# A minibinder and its interface with a DUF1854 protein

The starting design is a helical minibinder of 77 residues that rests its first and third helices against a DUF1854 domain-containing protein from the FCB group. All structures here are computer models, and the effects on binding are predicted from them rather than measured.

Target sequence: MIFIDPAAIRLERQENQPPTLILSGDRYLDIRIRQAFPLTAENVFVAFFDQEDQYLGIIMDPADLDGHSTQIINEEISWRYFIPQITQIKEIHDRGGKAIFVAVTDRGQLNISMRDLRASMVELSPNRILITDEYSNRYEIPDVDRLDRHSRRLIRRLI

Starting binder: MRRRRPLRELSEEELRHILEVAFRYARGEGVDREIFVREFRKLRLTRTGLEVLFEGFHEVFGIPPEEGEEIIDETLA

In silico complex, binder last:
């Protein structure tokens, strides 16, 4: 089908350089790596593009590659699709239809401003919530049930 | 009635299929817009699920966001 055989793929990377894809013996320098469904976090469908942004192929699961190639892909995806992970919600301020979350994330404490609270929160899967602020930045609550009691109460009132 | 499922309820086979359909649509290879919409209707996804898919299709296959919104609207109509 459209999926490349994992046995045909290997990746290399020099320090501080974009990766090189070796695909069926051909070398493609300075490739770009993208994930088809980055918001679902658990998968996987990873696509490769050359330096002119031309599609090279897609694989189902980078874990099927050798460990070094897998690590390169995971690092490139992590960098490209960085989404702050909310670990605590200290306060929610609702001001005339505009809401502000005072949230602790894995990148520090942030004020997340939203114009329409209900439209800004999307449940991606059970207990996993994507929040989009008024500037189109994205934040994730990975699991509402793992939040502390105070944070959980604040979020449960909204959903 | 019309029961829609979230994206996570799609099987691996359903995900592979819709990725292949989207790829062919984006390249103009045997999948036109009418076929594309028909394939999505079979999945009965929520609007949110469709939006996530089309972000991925934009990211990996280059389908423009505005075109994706039109296809989502047609799928749900």

Helix 1 lies across a largely hydrophobic target surface that includes Ile2, Phe3, Phe37, Phe45, Tyr55 and Met60. Helix 3 shares target Phe37 and also reaches the basic residues Arg34, Arg80 and Arg138. A loop preceding helix 1 meets target Ser125 and Pro126. Each variant is made from, and compared with, the parent sequence, meaning the best design so far.

## The contact faces of helices 1 and 3

Versus the parent sequence, E59W is predicted to bind worse. Binder Glu59, on helix 3, forms a salt bridge with target Arg80, a hydrogen bond to Tyr81 and a backbone hydrogen bond to Arg34. Tryptophan yields no reliable model of the complex, but a bulky, neutral ring cannot supply that charge pairing.

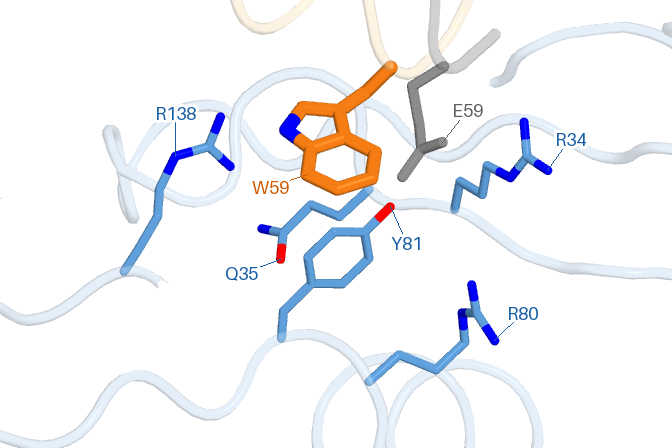
E59W near target Arg34, Arg80 and Tyr81, with the old side chain in gray, the new one in orange and target residues in blue. These views use one predicted model apiece and draw its polar contacts as dashes; the text counts only contacts that most of the models share.

On helix 1, R16D in the binder weakens predicted binding. Arg16 lies against target Phe3 and Met60, probably using the long hydrocarbon portion of its side chain. The variant cannot be placed with confidence, though aspartate is plausibly too short and polar for this patch.

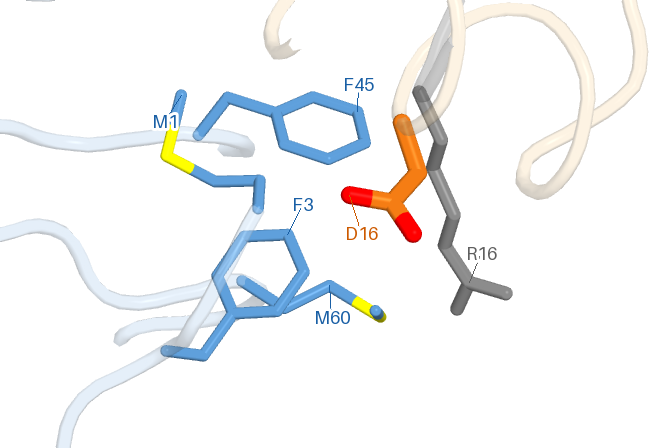
R16D beside target Met1, Phe3, Phe45 and Met60.

Another mutation is made at the same position, R16L, and the predicted outcome is a decline. Leucine might seem a natural partner for target Phe3 and Met60, yet its binding geometry is also uncertain. Hydrophobicity alone appears insufficient, so arginine's reach or charge may matter.

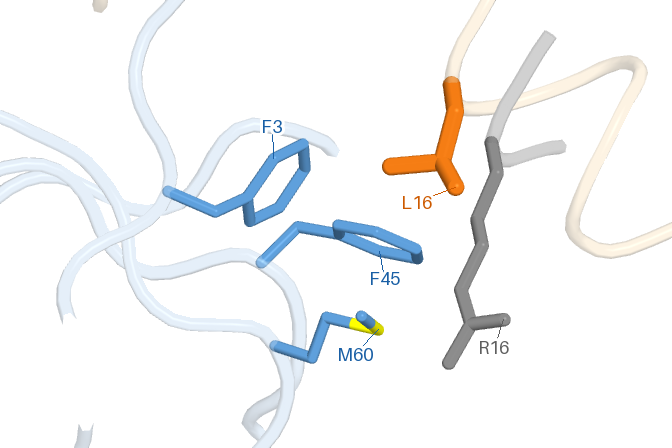
R16L beside target Phe3, Phe45 and Met60.

Compared with the parent, G56F is expected to bind worse. Binder Gly56, on helix 3, only grazes target Ala36. A phenyl ring may not fit where the helix passes so close, although there is no dependable model to confirm a clash.

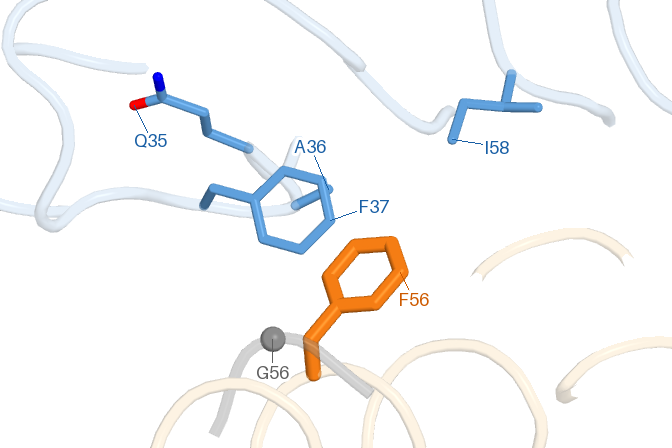
G56F with target Gln35, Ala36, Phe37 and Ile58.

Early in helix 1, E12R strengthens predicted binding. Glu12 rests against target Met60, whereas Arg12 lies on Phe45 and forms a salt bridge with Asp61. Reversing the charge likely suits this acidic edge of the hydrophobic patch. Binder Arg16 also gains contact with target Phe45, and binder Glu20 with target Phe3. E12R is carried forward.

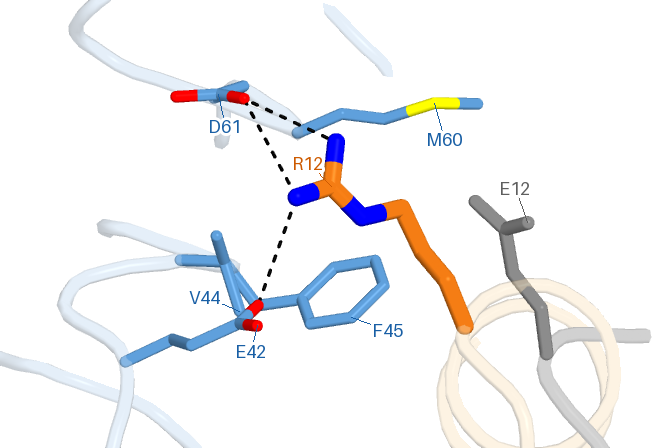
E12R among target Glu42, Phe45, Met60 and Asp61.

Two mutations are made together, F23R and E59H, and the outcome is a large decline in predicted binding. In the parent, Phe23 on helix 1 covers target Ile2 and Tyr55, while Glu59 pairs with target Arg80. Adding charge at a hydrophobic contact and removing it from a salt bridge could both hurt, but the complex is uncertain and the effects cannot be separated.

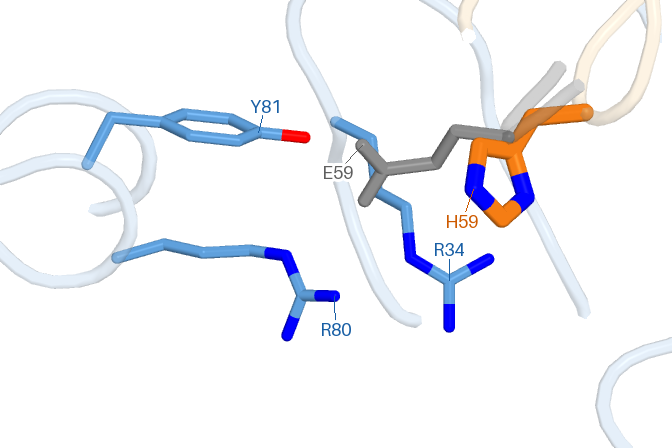
E59H near target Arg34, Arg80 and Tyr81.

Against the parent sequence, E59Q is computed to bind worse. Glutamine keeps roughly the shape of glutamate but lacks its charge. The salt bridge with target Arg80 becomes a hydrogen bond, and the bonds to Arg34 and Tyr81 disappear, suggesting that the carboxylate itself matters.

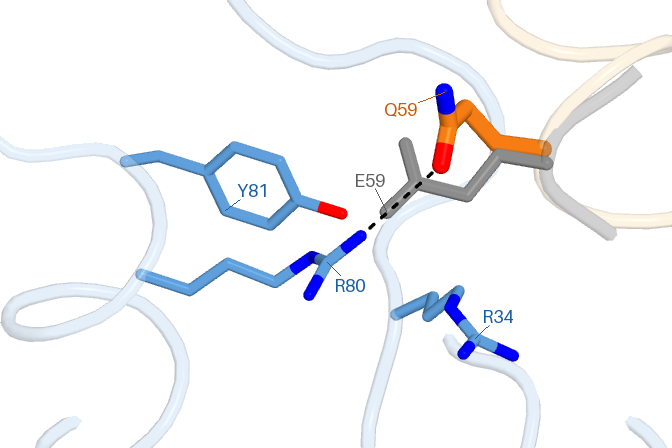
E59Q near target Arg34, Arg80 and Tyr81.

Back on helix 1, R12A weakens modelled binding. Alanine merely brushes target Phe45 and Met60, giving up arginine's packing and its salt bridge with Asp61. Binder Glu59 also loses its backbone hydrogen bond to target Arg34. Arg12 therefore seems to contribute something beyond the removal of an acid.

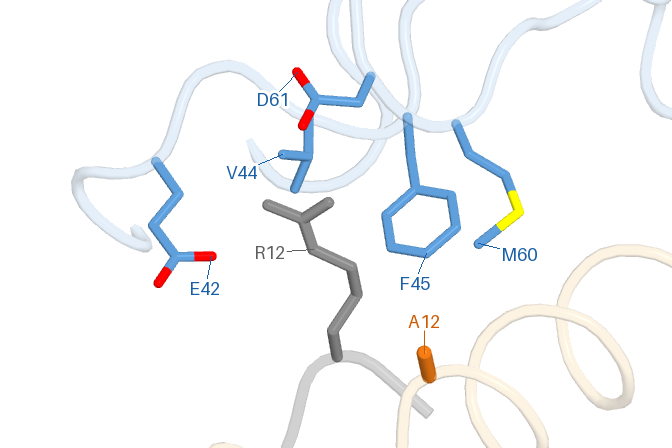
R12A among target Glu42, Phe45, Met60 and Asp61.

## The N-terminal loop and helix 3

The binder's loop receives R8Y, and the predicted outcome is a large improvement. In the parent, Arg8 touches only target Ser125, while Tyr8 spreads across Leu124, Ser125 and Pro126. A flat, rigid ring probably covers this stretch better than a flexible, charged chain. R8Y joins the parent sequence.

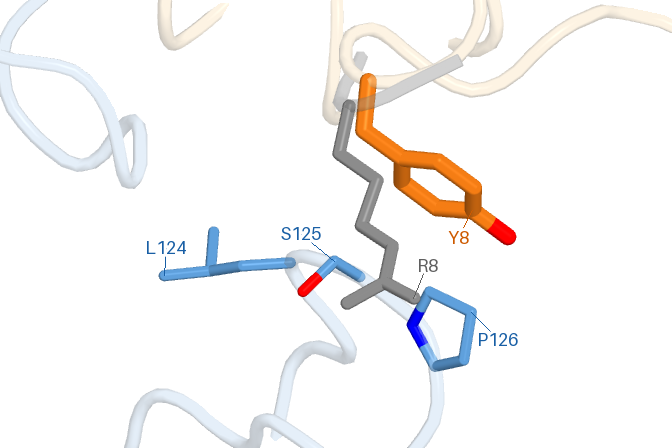
R8Y against target Leu124, Ser125 and Pro126.

Versus this new parent, E55S is predicted to bind worse. Glu55, on helix 3, touches target Pro38 and forms a salt bridge with Arg138. Serine, short and neutral, keeps no lasting contact, which likely explains the decline. Binder Val60 also loses contact with target Arg34.

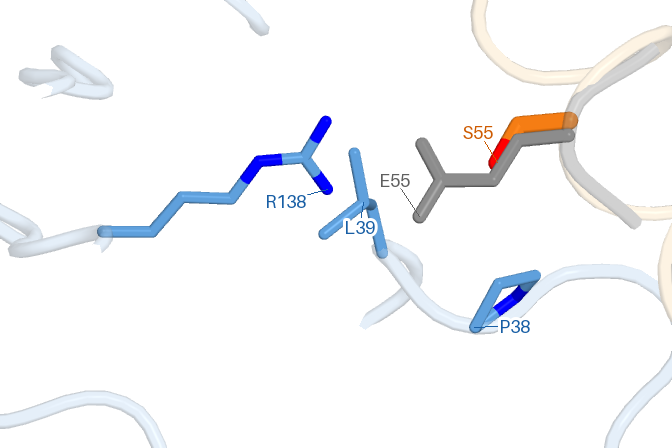
E55S near target Pro38, Leu39 and Arg138.

At the same site, E55D weakens predicted binding. Aspartate preserves the salt bridge with target Arg138 but no longer touches Pro38, and a new contact between binder Phe57 and target Phe37 does not compensate. The position appears to need glutamate's length as well as its charge.

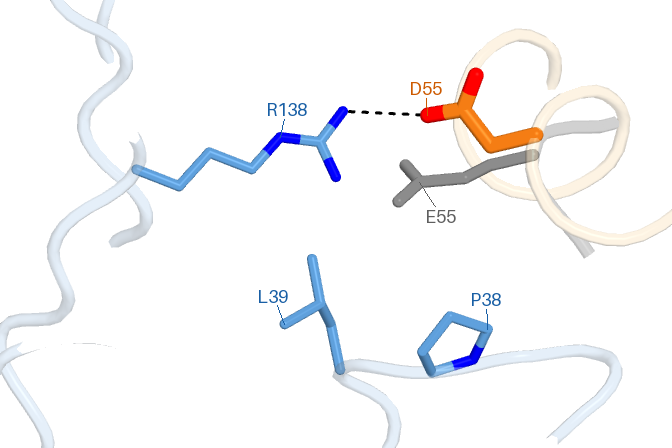
E55D near target Pro38, Leu39 and Arg138.

One helical turn away, the mutation is V52L, and the computed outcome is an improvement. Val52 contacts target Leu39, whereas Leu52 reaches Leu124, which binder Tyr8 also touches. The longer side chain may join the loop and helix contacts into a continuous hydrophobic patch. V52L is kept.

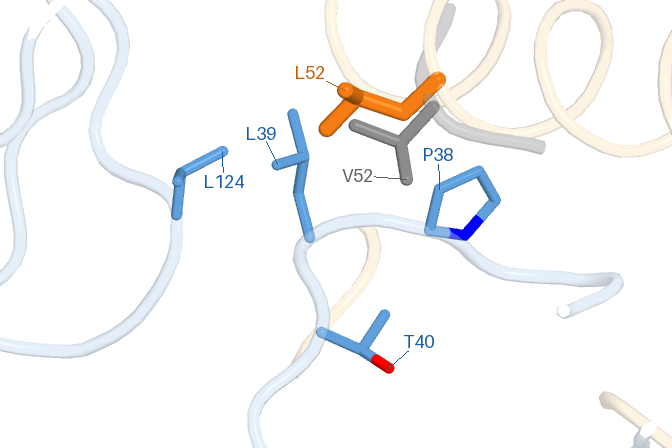
V52L with target Pro38, Leu39, Thr40 and Leu124.

Relative to the parent, E59M is expected to bind worse. Methionine lies against target Arg34 but makes none of glutamate's polar bonds to Arg34, Arg80 or Tyr81. Binder Leu19 also loses contact with target Ile58. Packing seems a poor substitute for charge at position 59.

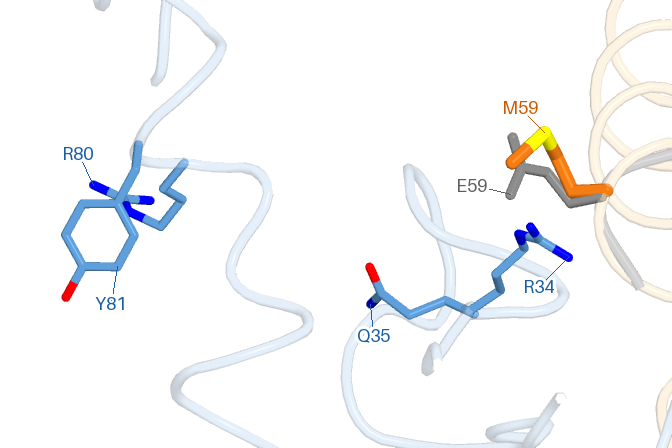
E59M near target Arg34, Gln35, Arg80 and Tyr81.

## In and around the aromatic patch, and helix 4

Within helix 1, L15Q leaves predicted binding about as it is. Glutamine contacts target Phe37 and Phe45 just as leucine does. Binder Leu7 and Tyr8 pick up target Phe37 and Glu123, respectively, while binder Leu19 loses target Ile58. These shifts may cancel out, and the parent keeps Leu15.

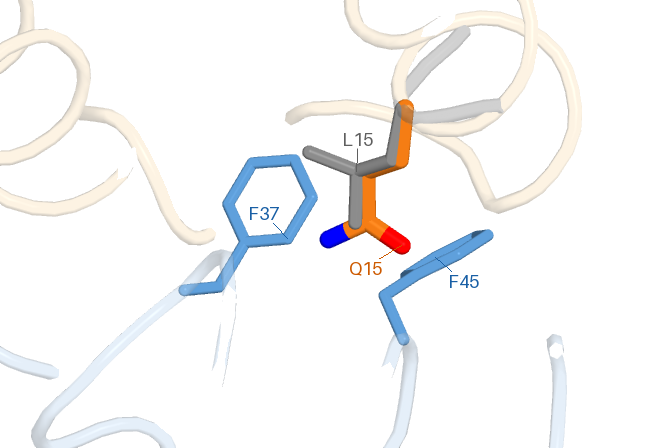
L15Q against target Phe37 and Phe45.

A mutation is made in helix 4, E66S, with essentially no change in predicted binding. Neither side chain holds a steady contact with the target, which fits the neutral result. The mutation is not retained.

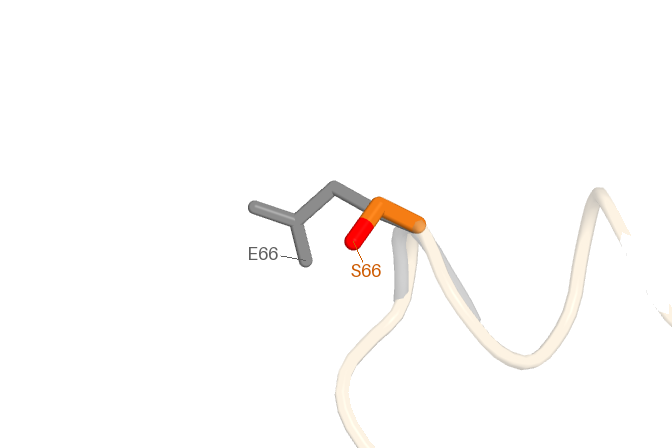
E66S, with no target residue close enough to be drawn.

Versus the parent sequence, R12V with R16W is predicted to bind far worse. Arg12 in this parent forms salt bridges with target Glu42 and Asp61 and rests on Phase45's ring; valine only skims that ring. Trp16 retains arginine's target partners, Phe3, Phe45 and Met60. Elsewhere, helix 1 gains contacts with target Met1, while binder Leu15, Leu19 and Glu20 lose target Phe45, Ile58 and Ile2, respectively. Both the lost charge pairing and the altered packing may contribute, so neither mutation can be blamed alone.

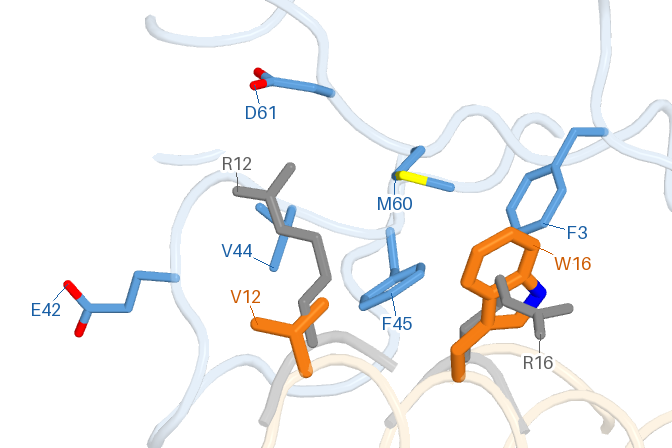
R12V and R16W among target Phe3, Glu42, Phe45, Met60 and Asp61.

An aromatic substitution, L15F in the binder, leaves modelled binding about the same. Phe15 keeps target Phe37 and Phe45 and adds Ala41, but binder Arg12 loses target Phe45 and binder Leu19 loses target Ala36. The larger ring may gain contact at its neighbors' expense. It is not carried forward.

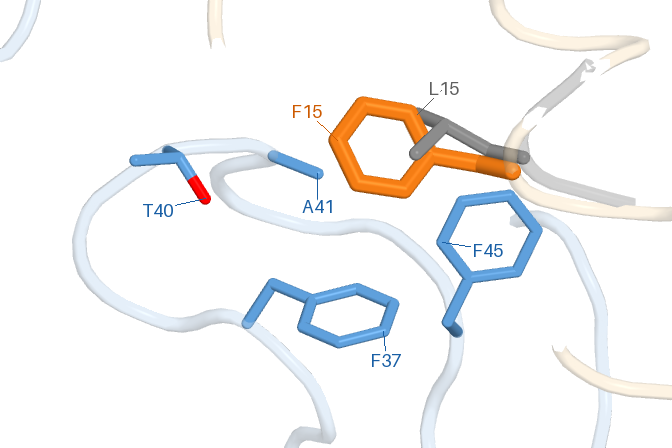
L15F with target Phe37, Thr40, Ala41 and Phe45.

The binder receives L15Q and F57L together, and the predicted outcome is an improvement. Gln15 stays on target Phe37 and Phe45, while Leu57 on helix 3, like the phenylalanine before it, hardly reaches target Ala36. Binder Leu7, Arg12 and Val60 gain target Phe37, Val44 and Gln35, respectively. Meanwhile, Arg12 loses its salt bridge with target Asp61, and binder Leu19 loses target Ile58. Since L15Q alone is neutral in the same parent, F57L appears to help, either by itself or in combination, though the contacts do not show why. Both mutations are kept.

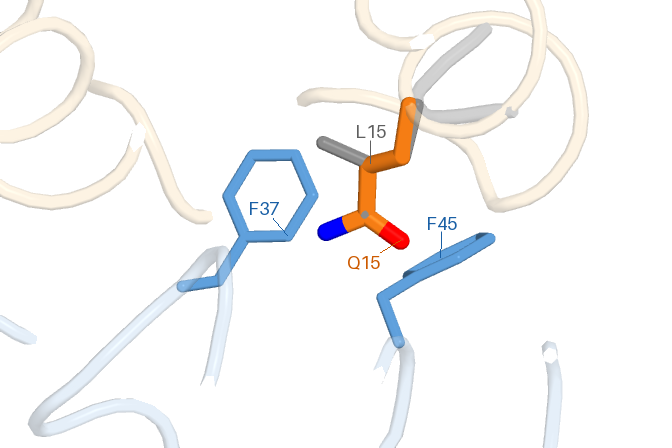
L15Q against target Phe37 and Phe45.

## The whole interface

The best design overall carries R8Y, E12R, L15Q, V52L and F57L. It is predicted to bind far better than the start, and its interface is modelled with confidence.

Final binder: MRRRRPLYELSREEQRHILEVAFRYARGEGVDREIFVREFRKLRLTRTGLELLFEGLHEVFGIPPEEGEEIIDETLA

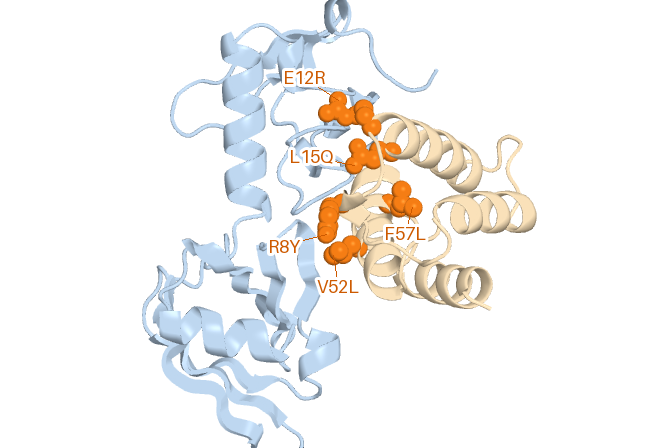
The final complex, with the target in pale blue, the binder in pale orange and side chains that differ from the start as orange spheres.

The predictions favor a hydrophobic center bordered by matched charges. Binder Leu7, Leu19 and Leu53 gather around target Phe37, with binder Phe23 and Val60 extending the covered surface, although none of these is tested alone. Around target Leu124, the preferred binder residues are tyrosine at 8 and leucine at 52. Position 15 accepts leucine, glutamine or phenylalanine, and leucine at 57 is favored alongside Gln15.

At the borders, the models favor long, charged side chains on the binder: Arg12 facing target Glu42 and Asp61, Arg16 lying over Phe3 and Met60, Glu55 reaching Arg138, and Glu59 engaging Arg80 and Tyr81. They argue against shortening the side chains at 12, 16 or 55, removing the negative charge at 59, or putting a bulky ring in place of Gly56.